# Designing a small helical binder for the chaperone Skp

A tryptophan stands out on one helical surface of Skp, a chaperone of Gammaproteobacteria, its broad ring set among leucines and charged side chains. This surface is the target for a 73-residue minibinder. All structures and binding effects described here are predictions; none is measured.

Target sequence: MKWNKSLLVKLPLCIALLSIAGCDQMGLSQQKIAYVNMAKILETSPIGKQEQEWGEKVKDVLVKASTDAQATYANIPADQQQKAREADAMTLNRQWDIERSSARVKSVKAIVAVVETYRTGNKIDLVLDSSQVVASNPANDISQQIITQLANTRVDYGKLPEVVVNKQMGKTEIEPKSMEPK

Starting binder: QSSDDIFYLELALHAFDDPEIRKIAKEYIKELKEEGSSGSKKEILEEFFARLDPEKREKAKRQLAAGFFSLLQ

A model of the two together, with the target as the first chain:
């Protein structure tokens, strides 16, 4: 009975078709990509509010330091007063820049931690910041989901700066912070 | 954003011993707070300096040079 040769010839072709279609049927080789709008998350999420509130506490410390320093310049020789003013302005402005940048780093770390949890839980291979995306499908934007998952996230911004104003020398100094956890 | 960047100029008042420079800075800070400016730290300071006469501008820049060097580049 050799009339089934047409069936034998068709079996290799069916196998080859199944092998090609198997990649599409499994879908396991496709990368899943999402993106987040970090600027939007930083602006509109509970993290943005926490960072702003902490920033106001820093500003209050620096304003008090500025007020205290302003009262000291009359206590030093007149020809030294302007250099003391300039040094203090530099110290306070640099400290504000440091504190603002440090807070932003901590906010971003907290957001990235939530993004990583979301990525793994949803089997996403890669999450890009929307600033790196030239064109995209809006369905791949997970920003709102991340904002929702941030609702109960608390950020530890660390310690407020300590400013020492030396009334006799007209010198303002920032005390080194103690070592922070983690 | 803009409230944080305005704060650099508020601290900068501290360095100016010239009453006219301080007056112009205070007036500009008031405008920024009332209008809700969105300017960056650099843009805020550049506009402030532009409001000063050339001689006072160079004085104000020298008084802030070390603290604002990156802004003036």
């Amino acid at each position: 009975m050799k009339w089934n040769k047409s069936l034998l010839v068709k079996l290799p072709l069916c196998i080859a078709l199944l092998s090609i279609a198997g990649c599409d049927q499994m879908g396991l080789s496709q990368q899943k990509i999402a993106y987040v709008n970090m600027a939007k998350i930083l602006e509109t999420s509970p993290i943005g509010k926490q960072e702003q509130e902490w920033g106001e506490k820093v500003k209050d410390v620096l304003v008090k330091a500025s007020t205290d320093a302003q009262a000291t310049y009359a206590n030093i020789p007149a020809d030294q007063q302007q250099k003391a003013r300039e040094a203090d302005a530099m110290t306070l402005n640099r400290q504000w820049d440091i504190e603002r940048s440090s807070a932003r780093v901590k906010s971003v770390k907290a957001i990235v931690a939530v993004v990583e949890t979301y990525r793994t839980g949803n089997k996403i291979d890669l999450v890009l910041d929307s600033s790196q995306v030239v064109a995209s499908n809006p369905a791949n934007d997970i920003s709102q989901q991340i904002i929702t998952q941030l609702a109960n996230t608390r950020v530890d911004y660390g310690k407020l700066p300590e400013v020492v104003v030396n009334k006799q020398m007209g010198k303002t100094e920032i005390e080194p912070k103690s070592m922070e956890p983690k | 954003q803009s409230s944080d960047d305005i704060f650099y100029l508020e601290l900068a008042l501290h360095a100016f011993d010239d009453p006219e420079i301080r007056k112009i800075a205070k007036e500009y800070i008031k405008e920024l707070k009332e209008e809700g400016s969105s300017g960056s730290k650099k843009e805020i300071l550049e506009e402030f300096f532009a409001r000063l006469d050339p001689e006072k501008r160079e004085k104000a820049k020298r008084q802030l040079a070390a603290g604002f060097f990156s802004l003036l580049q």

The binder's first helix lies along the site, from target Trp96 to Tyr73, and its fourth helix also makes contact. Every edit is to the binder. Each candidate is built from and compared with the parent sequence, meaning the best design so far.

## Aspartate 4 to isoleucine

Asp4, early in helix 1, forms a salt bridge with target Lys59, rests against Trp96 and Arg100, and makes a backbone hydrogen bond to Trp96. If the binder takes on isoleucine here, its engagement with the target will likely be severely impaired. No reliable pose emerges. A greasy side chain probably suits these positive neighbors less than a carboxylate does.

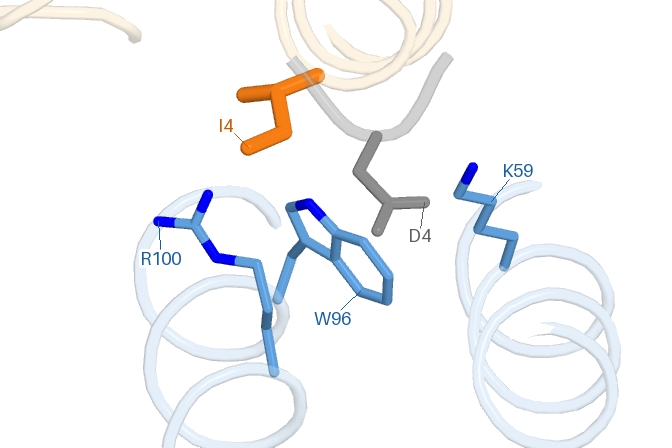
Aspartate 4 to isoleucine near target Lys59, Trp96 and Arg100, with the old side chain gray, the new one orange and target residues blue. Throughout, dashed lines are the polar contacts of just the one model drawn; a bond that most other predictions lack is treated as absent in the text.

## Tyrosine 8 to leucine, leucine 11 to proline, histidine 14 to tyrosine, glutamine 63 to leucine

In helix 1, Tyr8 hydrogen-bonds to target Asp97, Leu11 touches Leu92 and Asn93, and His14 bonds to Ser66 and Tyr73. Binder Gln63, in helix 4, meets target Gln82. The modeled complex suggests that these edits greatly loosen binding. The binder has no dependable placement. A mid-helix proline is a plausible culprit, though no edit is isolated.

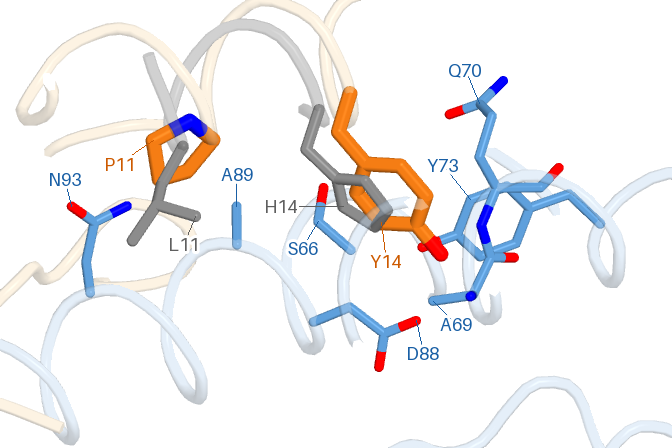
Histidine 14 to tyrosine and leucine 11 to proline, overlaid on the parent's pose near target Ser66, Tyr73 and Asn93.

## Tyrosine 8 to isoleucine, leucine 11 to arginine, alanine 12 to serine, aspartate 17 to asparagine

Tyr8 and Leu11 cover the target from Leu92 to Asp97, Ala12 grazes Asn93, and Asp17, in the following loop, touches Gln82. This candidate's affinity probably sinks far below the parent's. Its pose is unresolved. Among several possible causes, arginine brings a charge to a leucine contact.

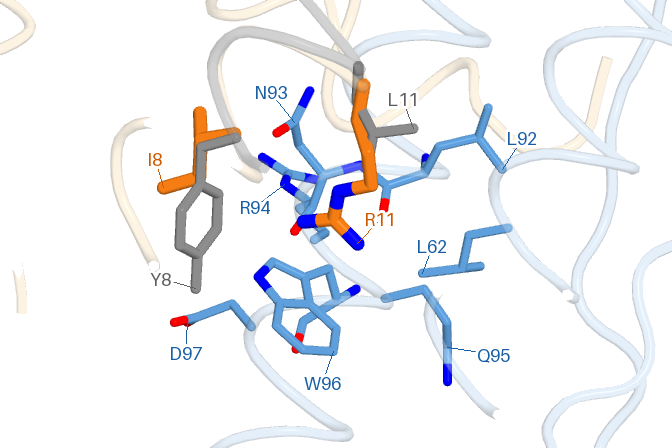
Leucine 11 to arginine and tyrosine 8 to isoleucine, overlaid on the parent's pose near target Leu92, Trp96 and Asp97.

## Tyrosine 8 to lysine

Besides bonding to target Asp97, Tyr8 lies against Asn93 and Trp96. Applied to the parent sequence, lysine is predicted to favor binding. Lys8 forms a salt bridge with Asp97 while still leaning on Trp96, and binder Leu11 now reaches target Leu62, although binder Asp4 loses its bridge to Lys59. Lysine probably fits because it offers a hydrocarbon stem to the ring and a charge to the acid. The edit carries forward.

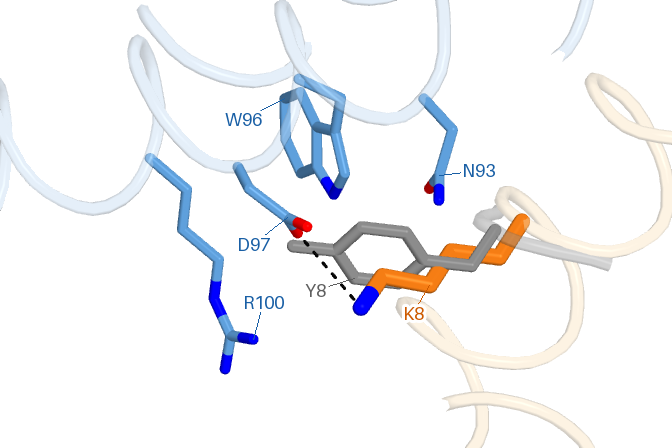
Tyrosine 8 to lysine beside target Asn93, Trp96, Asp97 and Arg100.

## Phenylalanine 7 to tyrosine

Phe7, in helix 1, nestles among target Lys59, Leu62, Val63 and Trp96. Against the parent, tyrosine is predicted to be much weaker. Tyr7 hydrogen-bonds to Glu56 and keeps only Lys59 of the old partners, while binder Leu11 loses target Leu92. The hydroxyl seems to draw the ring away from its hydrophobic seat.

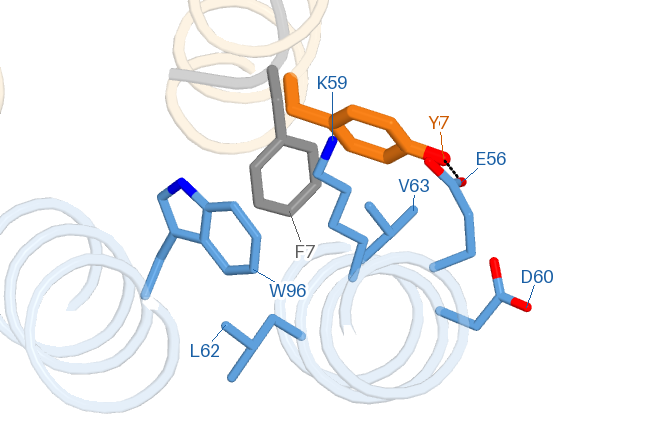
Phenylalanine 7 to tyrosine among target Glu56, Lys59, Leu62, Val63 and Trp96.

## Phenylalanine 7 to tryptophan, glutamate 10 to leucine, histidine 14 to leucine, glycine 67 to leucine

Phe7 and Glu10 share target Val63, His14 bonds to Ser66 and Tyr73, and Gly67, in helix 4, skims Met90 and Asn93. Here the edits sharply lower predicted binding. Trp7 misses target Leu62, Leu10 has no lasting partner, Leu14 gives up the bonds to Ser66 and Tyr73, and Leu67 meets Glu86. The added hydrophobic bulk apparently fits poorly as a set.

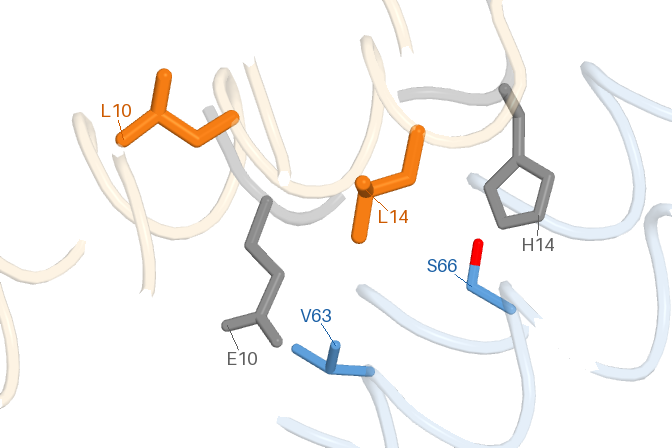
Histidine 14 to leucine and glutamate 10 to leucine near target Val63 and Ser66, with the parent overlaid on the new pose.

## Arginine 22 to glutamate

Arg22, in helix 2, touches target Gln70 and sits near the like-charged Arg85. If the binder takes on glutamate, its engagement will likely be greatly impaired. Glu22 makes no steady contact, so the attractive-looking charge reversal yields no salt bridge. Losing Gln70 may matter, but the contacts hardly explain so large a drop.

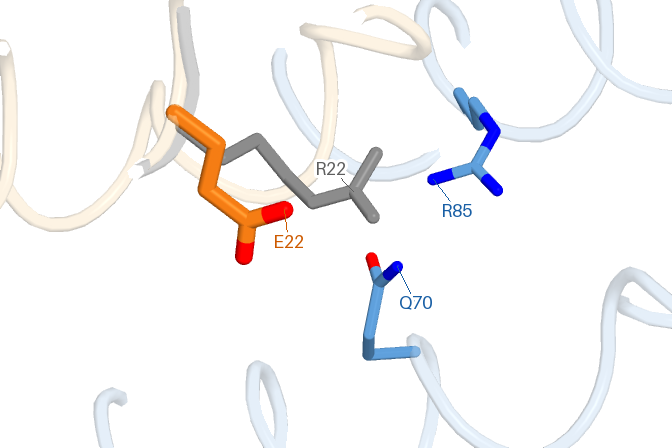
Arginine 22 to glutamate near target Gln70 and Arg85.

## Serine 3 to alanine, glutamate 10 to leucine, alanine 15 to glutamate, aspartate 17 to serine

Ser3 hydrogen-bonds to target Lys59, Glu10 touches Val63, Ala15 makes a backbone bond to Gln82, and Asp17 rests on Arg85. The modeling suggests that this combination loosens binding considerably. It gives no trustworthy pose. Removing polar partners and adding an acid near target Glu86 could both contribute.

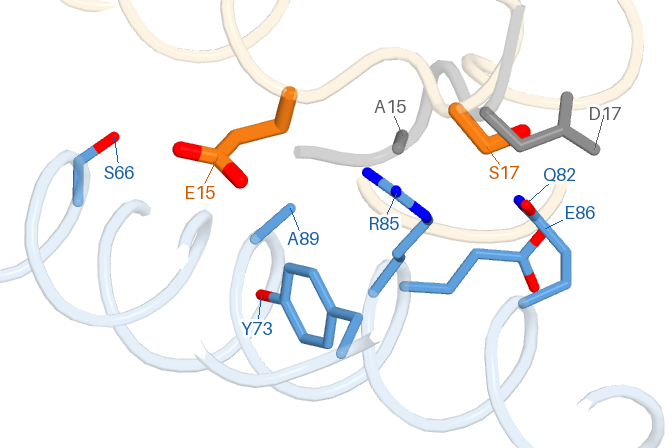
Alanine 15 to glutamate and aspartate 17 to serine, overlaid on the parent's pose near target Gln82, Arg85 and Glu86.

## Phenylalanine 68 to isoleucine

Phe68, in helix 4, lies on target Ala89 and Asn93. The isoleucine candidate's affinity probably stays level with the parent's. Ile68 retains Asn93, and small gains elsewhere may offset losing Ala89. The ring appears dispensable, but the parent is unchanged.

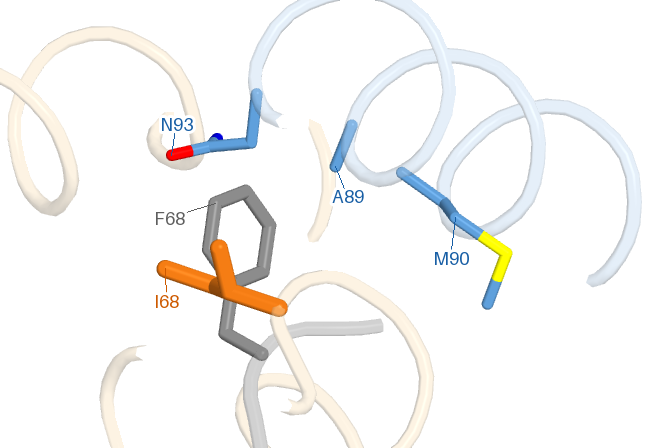
Phenylalanine 68 to isoleucine beside target Ala89, Met90 and Asn93.

## Serine 38 to threonine, alanine 66 to lysine, glycine 67 to valine, serine 70 to glycine

Binder Ser38, in a loop, and Ser70, in helix 4, have no steady partners. Ala66 touches target Glu86, and Gly67 only brushes Met90 and Asn93. Applied to the parent, these edits favor binding in the model.

Lys66 forms a salt bridge with Glu86, and Val67 settles on Ala89 and Met90. Thr38 stays clear of the target, and Gly70 grazes Met90. Elsewhere, binder Leu71 gains Met90, and Lys8 trades Trp96 for hydrogen bonds to Asn93. Helix 4 seems to match both the acid and the hydrophobic patch better, although credit belongs to the group. All four edits carry forward.

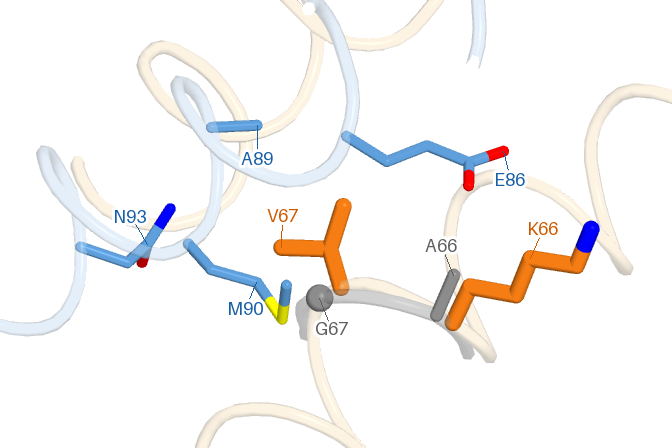
Glycine 67 to valine and alanine 66 to lysine facing target Glu86, Ala89 and Met90.

## Lysine 66 to arginine

Lys66 pairs with target Glu86. Against the parent, arginine is predicted to be about equivalent. Arg66 preserves the salt bridge, suggesting that either long cation serves. Lysine stays.

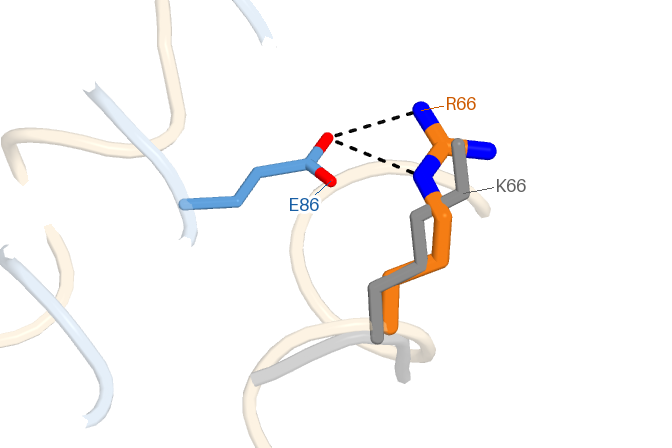
Lysine 66 to arginine beside target Glu86.

## Aspartate 4 to asparagine, alanine 15 to arginine, aspartate 17 to glutamate, leucine 71 to alanine

Asp4 now pairs with target Arg100 and bonds to Trp96. Ala15 meets Gln82 and Glu86, Asp17 meets Arg85, and Leu71 covers Met90, Asn93 and Arg94. Here the edits lower computed binding steeply. Asn4 bonds only to Lys59, Glu17 grazes Gln82, and Ala71 keeps only Asn93. Arg15 bonds to target Ser66 and Tyr73, while binder His14 loses its bonds to Ser66. The new bonds apparently cannot repay the lost salt bridge and packing.

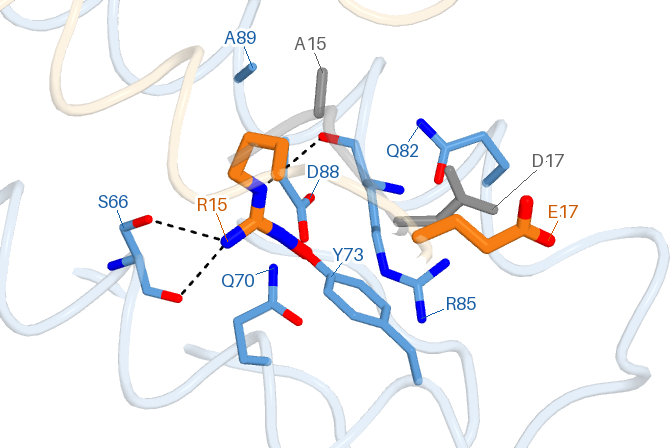
Alanine 15 to arginine and aspartate 17 to glutamate near target Ser66, Tyr73, Gln82 and Arg85.

## Aspartate 4 to alanine, glutamate 10 to serine, histidine 14 to tyrosine, valine 67 to lysine

Asp4 holds target Trp96 and Arg100, Glu10 skims Val63, His14 bonds to Ser66, Gln70 and Tyr73, and Val67 covers Ala89 and Met90. With these edits, engagement will likely be badly impaired. Ala4 and Tyr14 make only glancing contacts, Ser10 has no steady one, and Lys67 swaps the hydrophobic patch for a salt bridge with Glu86. Several simultaneous losses probably add up.

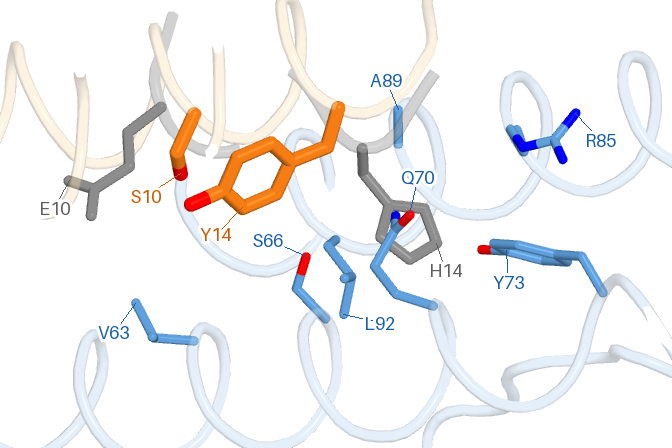
Histidine 14 to tyrosine and glutamate 10 to serine near target Val63, Ser66, Gln70 and Tyr73.

## Phenylalanine 7 to aspartate, leucine 11 to valine, alanine 15 to glutamate, lysine 66 to arginine

Phe7 and Leu11 together cover target Leu62, Val63, Leu92 and Trp96, while Ala15 and Lys66 adjoin Glu86. The model suggests that these edits loosen binding drastically. No convincing complex forms. Arg66 is tolerated alone, so suspicion falls on the other three, especially the acid placed on a hydrophobic surface.

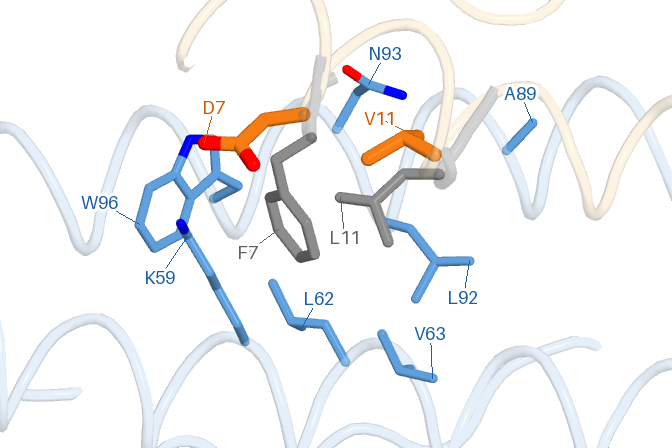
Phenylalanine 7 to aspartate and leucine 11 to valine, overlaid on the parent's pose near target Leu62, Leu92 and Trp96.

## Histidine 14 to proline

His14, near the end of helix 1, bonds to target Ser66, Gln70 and Tyr73 and touches residues from Arg85 to Leu92. The proline candidate's affinity probably rises above the parent's. Pro14 simply rests on Tyr73 and makes a backbone bond to Arg85, so the contacts alone do not explain the gain. Proline may steady the helix's exit or avoid the cost of burying a polar ring. The edit carries forward.

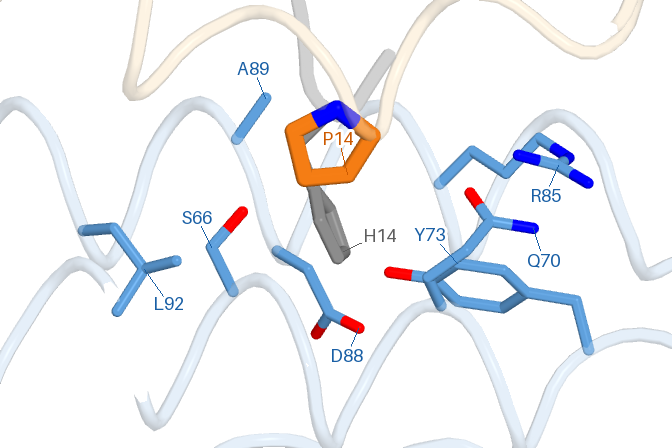
Histidine 14 to proline among target Ser66, Gln70, Tyr73 and Arg85.

## Alanine 12 to glycine

Ala12 only brushes target Ala89 and Asn93. Applied to the parent, glycine is predicted to disfavor binding strongly. Gly12 has the same faint contacts, but binder Lys8 loses its bonds to Asn93 and Phe16 its backbone bond to Arg85. Glycine's flexibility probably unsettles the helix that positions them.

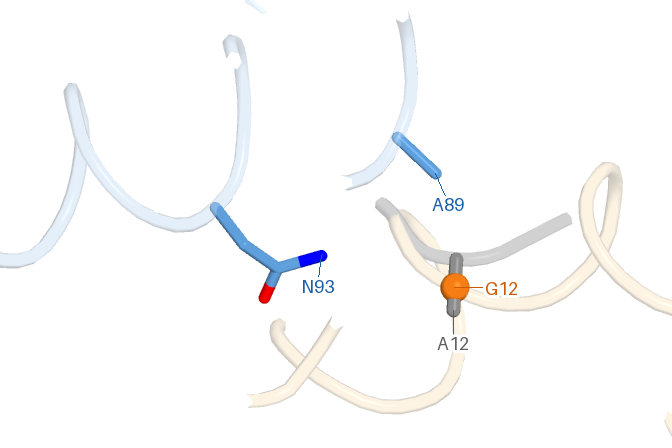
Alanine 12 to glycine beside target Ala89 and Asn93.

## Leucine 13 to alanine

Leu13, in helix 1, has no steady target partner. Against the parent, alanine is expected to bind about equally well. Ala13 also stays clear, and nearby contacts reshuffle. The position seems to need little beyond a helix-friendly residue, and the parent stands.

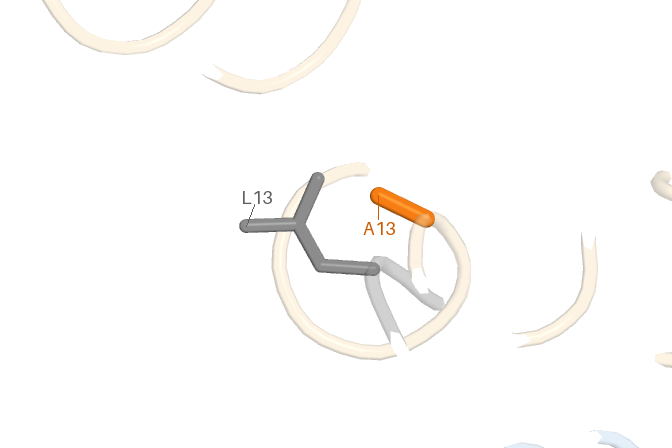
Leucine 13 to alanine, with no target residue close enough to draw.

## What Skp asks of a binder

The best design is the Pro14 candidate, which also carries Lys8, Thr38, Lys66, Val67 and Gly70. It is predicted to bind far better than the start, with a confidently modeled interface.

Final binder: QSSDDIFKLELALPAFDDPEIRKIAKEYIKELKEEGSTGSKKEILEEFFARLDPEKREKAKRQLAKVFFGLLQ

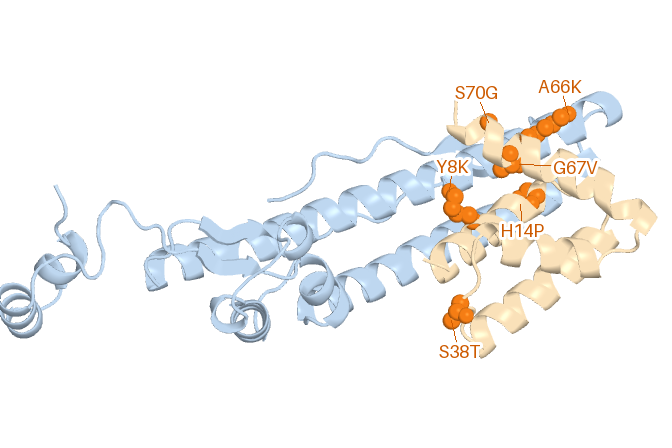
The final complex, with the target pale blue, the binder pale orange and side chains that differ from the start as orange spheres.

The predictions favor a hydrophobic center on helix 1, with binder Phe7 and Leu11 against target Leu62, Val63, Leu92 and Trp96. Complementary charges flank it: an acid at binder position 4 for target Arg100, and lysine at 8 for Asp97. Further along, they favor alanine at 12, proline at 14 against target Tyr73, and Arg22 beside Gln70.

On helix 4, the favored arrangement has lysine or arginine at 66 for target Glu86, with Val67 and Leu71 over Met90, though that evidence comes mostly from grouped edits. Positions 13 and 68 tolerate the smaller hydrophobic residues tried.

The predictions argue against a hydroxyl on the ring at 7, isoleucine at 4, glycine at 12 and an acid at 22. Extra hydrogen bonds or salt bridges are no guarantee of better predicted binding, particularly when they cost hydrophobic packing.